The surface this antibody Fv covered was a helical face of an archaeal nucleotide pyrophosphohydrolase, rich in glutamate and aspartate, with aromatic rings and a few basic side chains among them. None of these binders was made or assayed, so all structures and binding effects are predictions.

Target sequence: MDLKYIQEKMKELYYVKDSERGVYATFTWLVEEVGELAEALLSKNKDSLEEELADVLAWTVSVANLVGIDLEEALRKKYHI

Starting Fv: VH: EVQLQQSGAELVKPGASVKLSCTASGFSSIAADFHWVKQRPEQGLEWIGRILQLYSKAKYDPKFQGKATITADTSSNSAYLQLSSLTSEDTAVYYCSRDGKRIPLLYWGQGTLVTVSA VL: DIQMTQSPSSLSASLGGKVTITCKASQDIRKFVAWYQHKPGKGPRLLIHYASMSVPGIPSRFSGSGSGRDYSFSISNLEPEDIATYYCLQYLSGATFGGGTKLEIK

Predicted complex (target, then binder):
């Protein structure tokens, strides 16, 4: 499973609703998920950590899809990988 | 866990207006929508509209344009449904609902009965 | 503007049996359909969203499928607690409930 596949799947599932909501409201969800990840880290709950990490990644991908950024390409350019 | 508490039953006269409230408790994103749903006696569910709390921006089913006004108050984590020019067709149970994380209309209130009677 | 035609309007089945309810949308709704259970005196309960995705805590005997305009919802191994009215909901644009299906168990 590569990042292009993840971007395409998140687009299939969520792009219509994310686009209707708009990029700033979608980003607000990402910020709230980062807060939930912080809570999971403080509680040391392994199941919560898996869920919140997955959610943070998925919302980041949703933002990337809304602004039309290929994340694999962005990472390659930024970090030379 | 998100819980929704709705205001109490209303008995109102035709031509009047009524304002119903719904308050969320527990963690819920301000980017989540509140929804209002109508159910007339012995009839199905009808979606009235929703409000995106973050922008205070409402969208309505065309049947309820001009009848319903949905507002929200972020500081109290509440949404409101105002119904104007009441008729017997407005006698119904009104439910509020709130989206979950990528899940539509996940949380529901207990319903508020509005009775329009002369 | 999207209409949802739900059938049948009522249904009677035996304990332990299986029932299937359908909804047809007036246009392609791209799997943006949810299924709700509604009992008198309570708010509706979400069972399935995005055509086939189960909500956490919902028994696996509830299932959904479909694409385009045509969607189905099934309950297997019927239990007495399943007596309720069931609704589909499109949520691609605004939201629209189907007309409902009243399930009775004989």
């Amino acid at each position: 499973m590569d990042l292009k596949y993840i971007q395409e799947k998140m687009k299939e599932l969520y792009y219509v609703k994310d686009s209707e909501r708009g990029v700033y409201a979608t980003f607000t969800w990402l910020v709230e998920e980062v807060g939930e990840l912080a809570e999971a880290l403080l509680s040391k709950n392994k199941d919560s950590l898996e869920e919140e990490l997955a959610d943070v990644l998925a919302w980041t991908v949703s933002v990337a899809n809304l602004v039309g950024i290929d994340l694999e390409e962005a990472l390659r350019k930024k970090y030379h990988i | 866990e998100v819980q929704l508490q709705q205001s109490g039953a209303e008995l109102v006269k035709p031509g009047a207006s009524v304002k119903l409230s719904c308050t969320a408790s527990g963690f819920s994103s301000i980017a989540a929508d509140f929804h209002w749903v109508k159910q007339r006696p012995e009839q199905g569910l009808e979606w009235i509209g929703r409000i995106l709390q973050l922008y205070s921006k409402a969208k309505y089913d065309p049947k309820f344009q001009g009848k319903a006004t949905i507002t929200a108050d972020t500081s109290s984590n509440s949404a409101y449904l105002q119904l104007s020019s009441l008729t017997s067709e407005d006698t119904a149970v009104y439910y509020c609902s709130r989206d979950g994380k990528r899940i539509p209309l996940l949380y529901w209130g207990q319903g508020t009965l509005v009775t329009v009677s002369a | 503007d999207i209409q949802m035609t739900q059938s049948p309007s009522s249904l009677s089945a035996s304990l332990g049996g299986k029932v299937t309810i359908t909804c047809k949308a007036s246009q392609d709704i791209r799997k943006f359909v949810a299924w709700y259970q509604h009992k008198p005196g309570k708010g509706p309960r979400l069972l399935i969203h995005y055509a086939s995705m189960s909500v956490p805590g919902i028994p696996s005997r509830f299932s959904g499928s479909g694409s385009g305009r045509d969607y189905s919802f099934s309950i297997s191994n019927l239990e007495p607690e399943d007596i309720a009215t069931y609704y589909c909901l499109q949520y691609l644009s605004g939201a629209t409930f189907g007309g409902g299906t009243k399930l009775e168990i004989k």

H: and L: mark the binder's heavy and light chains, and unprefixed residues are the target's. Numbering is sequential along each chain rather than by an antibody scheme. At the outset, CDR-H1 lay over Trp29 and Glu32, CDR-H3 reached toward Asp18, Asp55 and Trp59, and the light chain covered Leu13, Val16 and Lys17. Each round was built on the baseline, the best design up to then.

With H:Ser29Trp and L:Phe32Thr, the Fv was predicted to rank far below the baseline as a binder. The tryptophan rested against Trp29 and Glu32 but gave up serine's hydrogen bond to Glu32, while the small threonine lost the phenylalanine's packing against Val16 and Lys17. H:Lys101 also traded its Asp55 salt bridge for one with Glu32. Either change could have done the damage.

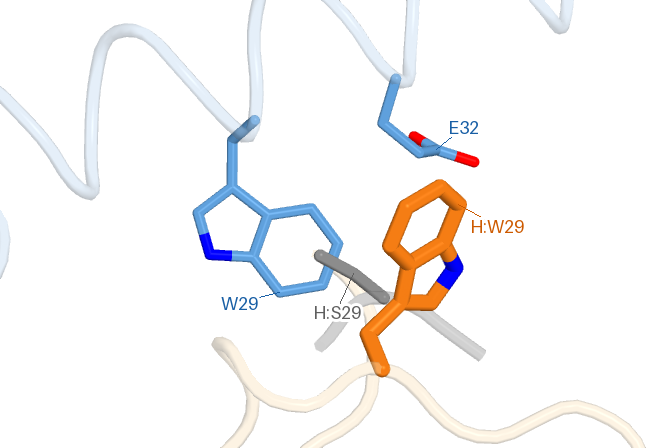
H:Ser29Trp beside Trp29 and Glu32, with the old side chain gray, the new one orange and target residues blue. Here and below, any dashes link polar atoms that lie close in one sampled model; a bond that most other predictions lack is treated as absent in the text.

What H:Ser29Arg and L:Tyr91Asp did to predicted binding was leave it about as it was. The arginine exchanged the Glu32 hydrogen bond for salt bridges to Glu33 and Glu36, and the aspartate paired with Lys17. However, H:Lys101 let go of Glu36 and L:Phe32 of Val16, so gains and losses may have cancelled. Neither change was kept.

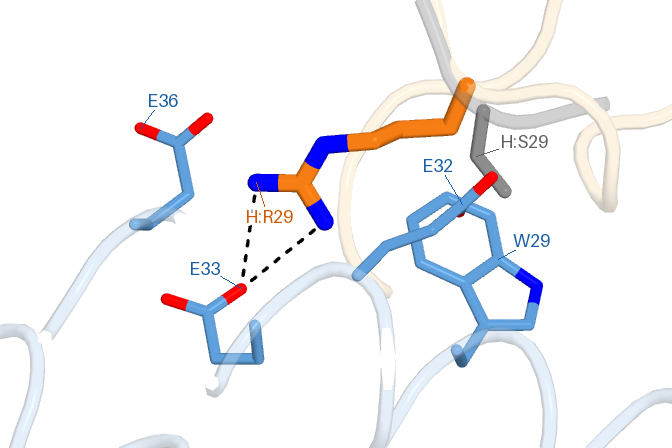
H:Ser29Arg with Trp29, Glu32, Glu33 and Glu36.

H:Ser29Val plus H:Arg102Met, compared with the baseline, was predicted to reduce affinity sharply. H:Arg102 had lain against Tyr14 and Trp59, paired with Asp18 and hydrogen-bonded to Ser62. Methionine lacks that charged head, and valine lacks serine's hydroxyl. The variant could not be placed reliably on the target, so blaming lost polar bonds is only an inference.

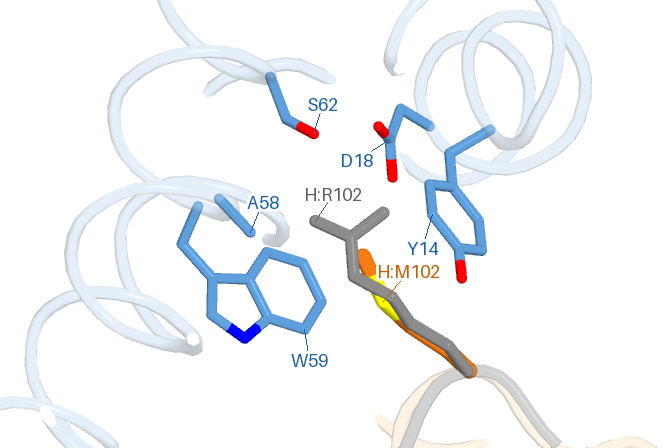
H:Arg102Met with Tyr14, Asp18, Ala58, Trp59 and Ser62.

H:Phe27Val with L:Tyr50Glu amounted to a large downgrade in modelled binding. The phenylalanine had leaned on Glu32 and Glu36, whereas valine found no lasting contact. The tyrosine had covered Leu13, a poor partner for a carboxylate, and the glutamate only grazed Tyr14. Losing both rings probably cost useful packing.

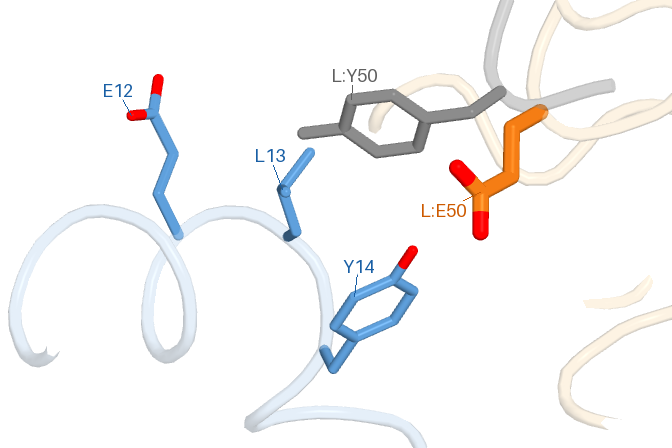
L:Tyr50Glu with Glu12, Leu13 and Tyr14.

The computed effect of H:Asp33Tyr and H:Lys101Asn on binding was positive, and this became the baseline. The lysine's salt bridges to Glu33, Glu36 and Asp55 gave way to hydrogen bonds from asparagine to Glu33, Asp55 and Trp59, and H:Arg102 gained one to the Ala58 backbone. An amide both donates and accepts, which may suit this mixture of acids and indoles. The tyrosine merely brushed Glu20 and Arg21, but it removed a negative charge near an acidic surface, so the credit could lie with either change.

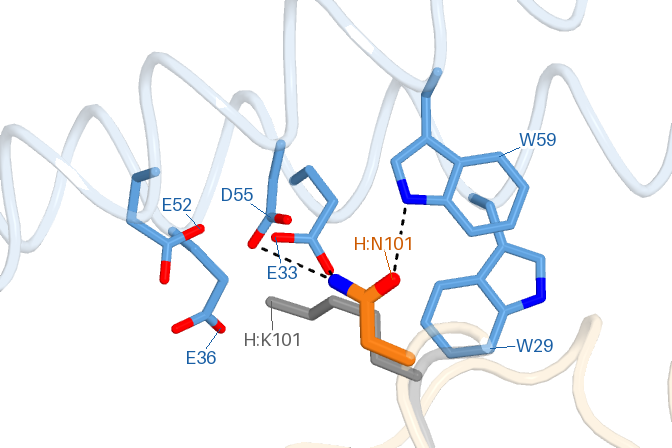
H:Lys101Asn with Trp29, Glu33, Glu36, Glu52, Asp55 and Trp59.

With H:Ser28Arg, the Fv was expected to bind about as well as the baseline, which stayed in place. Serine and arginine alike only skimmed Glu32, and the added charge found no salt bridge.

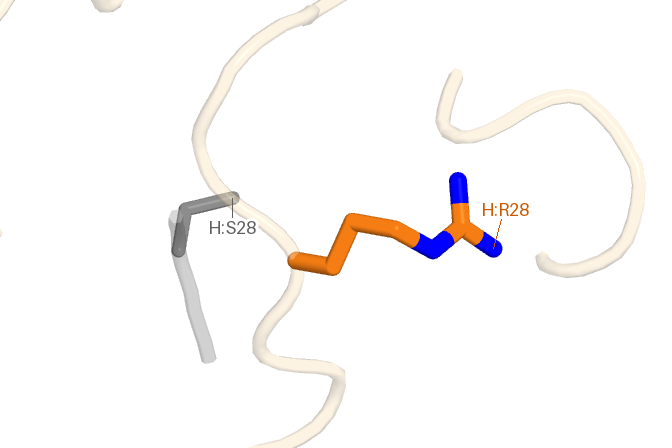
H:Ser28Arg, with no target residue near enough to be drawn.

What H:Ala31Gly, H:Tyr33Asp, H:Asn101Lys and H:Arg102Phe did to predicted binding was weaken it severely, leaving no trustworthy model of the complex. They undid the earlier gain, trimmed an alanine that had sat against Ala25, Thr28 and Trp29, and put a nonpolar ring where arginine had engaged Asp18 and Ser62. Since the starting Fv had docked with H:Asp33 and H:Lys101, suspicion fell mainly on the other two changes.

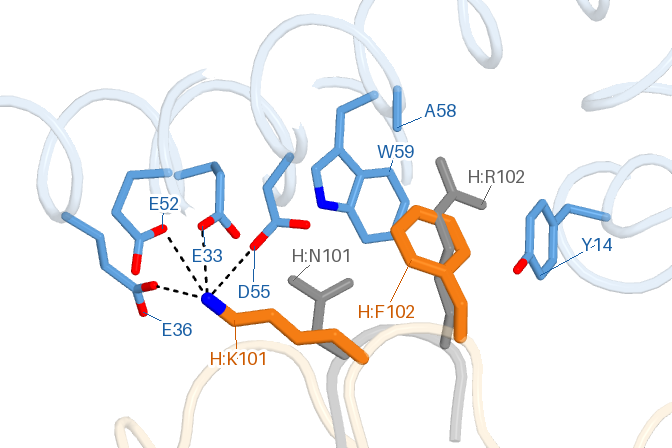
H:Arg102Phe and H:Asn101Lys with Tyr14, Glu33, Glu36, Glu52, Asp55, Ala58 and Trp59.

H:Ala31Ile, set against the baseline, was predicted to reduce affinity. Isoleucine kept alanine's packing and its backbone hydrogen bond to Trp29, but the surroundings shifted. H:Ser28 and H:Tyr55 gained contacts, while H:Leu54 came off Ala25 and H:Arg102 lost its bond to Ala58. The branched side chain may have been too bulky for the loops to seat as before.

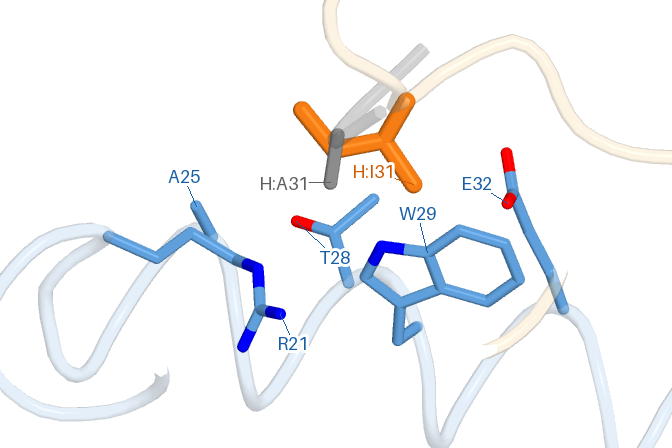
H:Ala31Ile with Arg21, Ala25, Thr28, Trp29 and Glu32.

Think of H:Ala31Met, H:Ala32Trp, H:Tyr33Glu and L:Tyr91Asp as a steep downgrade to predicted binding. The new acids formed salt bridges, H:Glu33 with Arg21 and L:Asp91 with Lys17. Yet methionine lost the Ala25 packing and the backbone bond to Trp29, the tryptophan found no stable partner, and H:Ser29 slipped off Trp29. Crowding in CDR-H1 plausibly outweighed the new ion pairs.

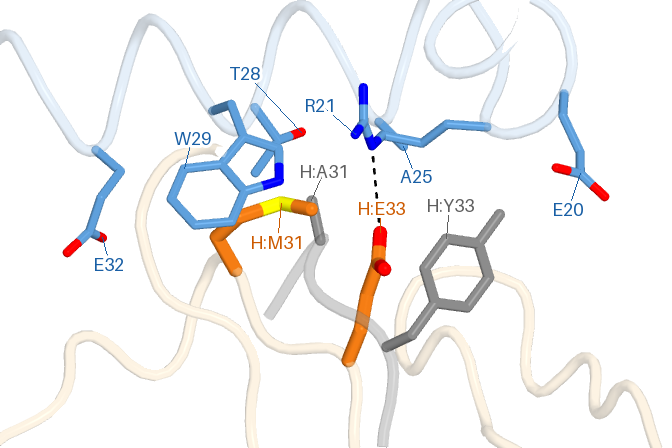
H:Ala31Met and H:Tyr33Glu with Glu20, Arg21, Ala25, Thr28, Trp29 and Glu32.

The effect of H:Phe27Tyr and H:Leu52Ile on modelled binding was roughly neutral, and neither was carried forward. The phenylalanine had packed against Glu36 and Glu39 in this baseline, and the leucine against Arg21. Their replacements made only glancing contacts, which suggested that this particular packing mattered little when similar side chains stood in.

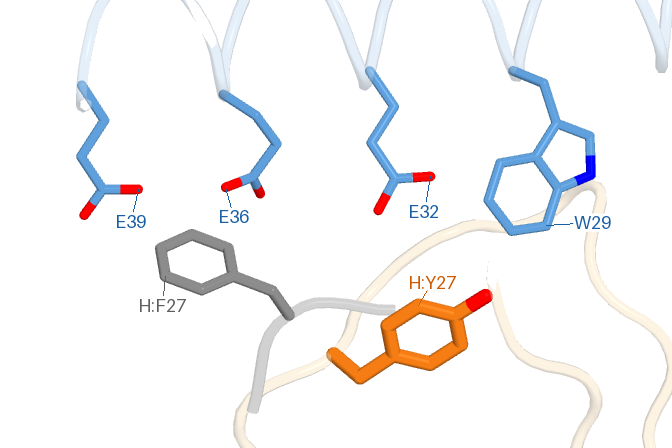
H:Phe27Tyr with Trp29, Glu32, Glu36 and Glu39.

With H:Arg50Lys, the Fv ranked above the baseline in predicted binding and replaced it. Both side chains formed a salt bridge with Glu20 while sitting near the like charge of Lys17, so the contacts did not explain the gain. Perhaps lysine's smaller head fitted more easily there.

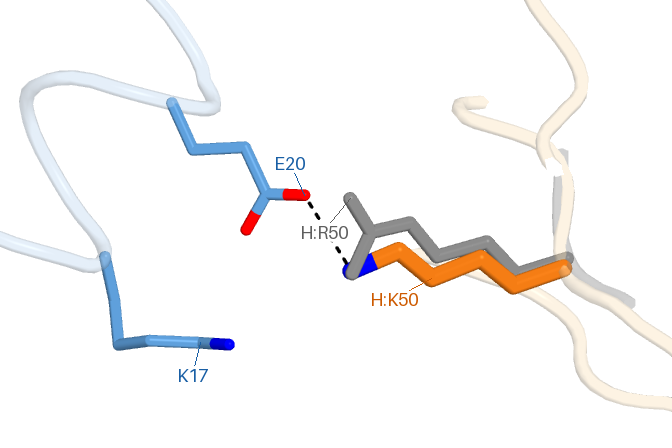
H:Arg50Lys with Lys17 and Glu20.

What H:Phe27Leu and H:Arg102Thr did to computed binding was weaken it greatly, and no dependable binding geometry emerged. The phenylalanine had rested on Glu36, while the arginine had linked Tyr14 and Asp18 with Ala58, Trp59 and Ser62. A short, neutral threonine could hardly span that site, making it the likelier culprit.

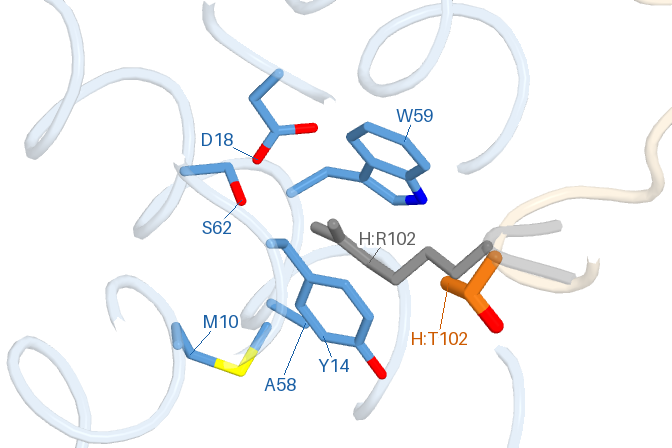
H:Arg102Thr, laid onto the earlier design's pose, with Met10, Tyr14, Asp18, Ala58, Trp59 and Ser62.

H:Ala58Thr, H:Pro104Asp, L:Met53Trp and L:Ser54Leu, compared with the baseline, were predicted to enhance affinity, and all were kept. Where proline had made no lasting contact, aspartate paired with Lys17, and tryptophan offered Leu13 a broader face than methionine had. L:Arg30 gained a hydrogen bond to the Glu12 backbone, although L:Phe32 left Val16. The threonine and leucine, like their predecessors, stayed off the target, so the aspartate and tryptophan were the more plausible contributors, though neither was tried alone.

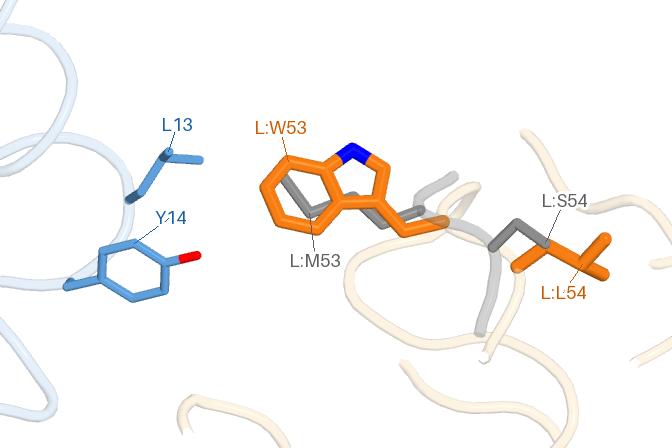
L:Met53Trp and L:Ser54Leu with Leu13 and Tyr14.

The reversal H:Lys50Arg was a downgrade to expected binding. The Glu20 salt bridge and the closeness to Lys17 persisted, but H:Phe27 lost its packing against Glu36, as did L:Phe32 against Lys17. The larger guanidinium may have nudged the Fv out of position, and the preference for lysine had now held in two backgrounds.

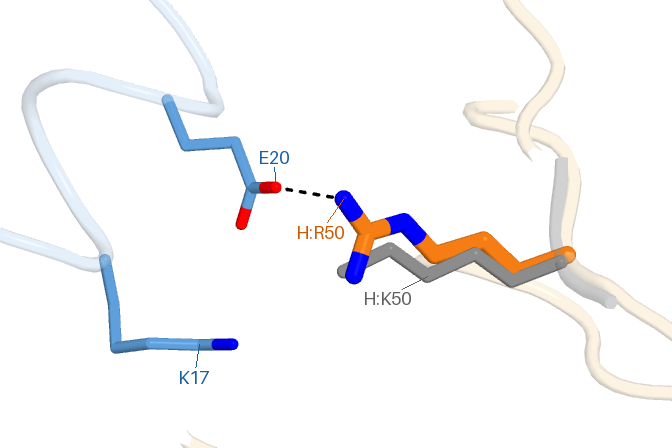
H:Lys50Arg with Lys17 and Glu20.

The predicted effect of H:Ala32Phe, H:Asn101Leu, H:Arg102Tyr and L:Tyr50Asp on binding was strongly negative, and the Fv's placement became too uncertain to read new contacts. Leucine could not have supplied asparagine's hydrogen bonds, nor tyrosine the salt bridge to Asp18. Extra bulk near Trp29 and an acid in place of the ring over Leu13 may have compounded the loss.

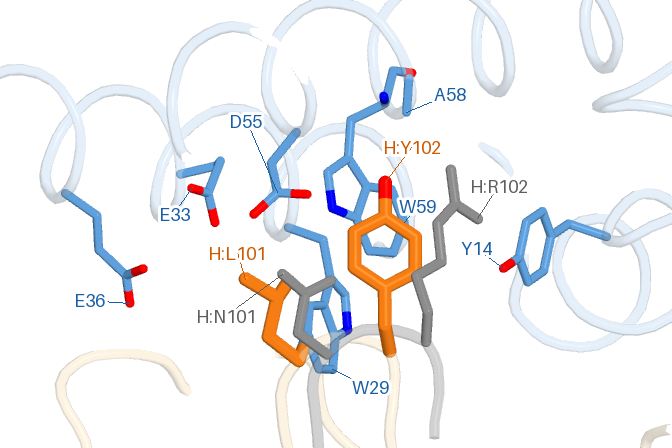
H:Arg102Tyr and H:Asn101Leu with Tyr14, Trp29, Glu33, Glu36, Asp55, Ala58 and Trp59.

With H:Tyr33Arg, the Fv was predicted to rank below the baseline as a binder. Tyrosine had lightly touched Glu20 and Arg21, whereas arginine brought its positive charge close to Arg21 without pairing with Glu20. H:Leu52 also lost its packing against Arg21, consistent with local repulsion.

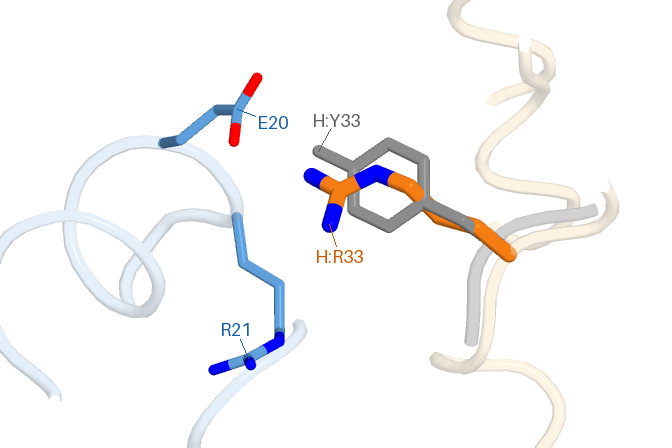
H:Tyr33Arg with Glu20 and Arg21.

The best design overall carried H:Asp33Tyr, H:Arg50Lys, H:Ala58Thr, H:Lys101Asn, H:Pro104Asp, L:Met53Trp and L:Ser54Leu. It was predicted to bind far better than the starting Fv, with a confidently modelled interface.

Its sequence: VH: EVQLQQSGAELVKPGASVKLSCTASGFSSIAAYFHWVKQRPEQGLEWIGKILQLYSKTKYDPKFQGKATITADTSSNSAYLQLSSLTSEDTAVYYCSRDGNRIDLLYWGQGTLVTVSA VL: DIQMTQSPSSLSASLGGKVTITCKASQDIRKFVAWYQHKPGKGPRLLIHYASWLVPGIPSRFSGSGSGRDYSFSISNLEPEDIATYYCLQYLSGATFGGGTKLEIK

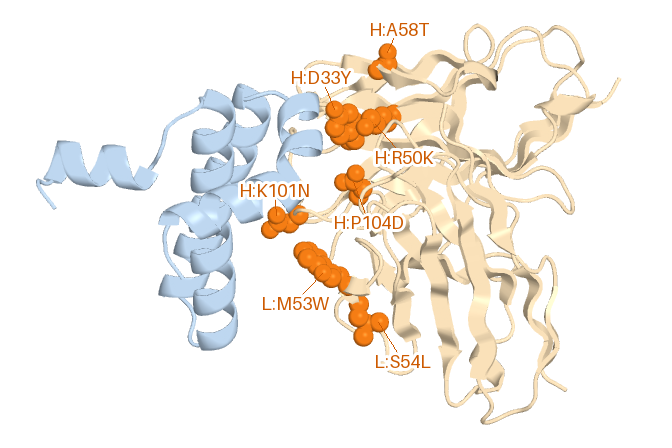
The whole final complex, with the target pale blue, the binder pale orange and side chains that differ from the start as orange spheres.

Taken together, the predictions favored a binder anchored by CDR-H3. H:Arg102 offered length for packing against Tyr14 and Trp59 and a charged head for Asp18 and Ser62. Every variant lacking it failed to dock convincingly, although each carried other changes too. Beside it, the favored design had an amide at H:101 for Glu33, Asp55 and Trp59, and an acid at H:104 for Lys17, both of which arrived in groups of changes.

Around that anchor, the predictions preferred a small alanine at H:31 against Ala25, Thr28 and Trp29, lysine over arginine at H:50 opposite Glu20, and an uncharged tyrosine at H:33. They were also consistent with keeping aromatic rings at L:32 over Lys17 and at L:50 and L:53 over Leu13. They argued against bulk at H:31 and probably H:32, a positive charge at H:33 beside Arg21, and trading interface rings for small or acidic side chains. Acidic as this surface was, extra arginines or salt bridges did not by themselves ensure better predicted binding.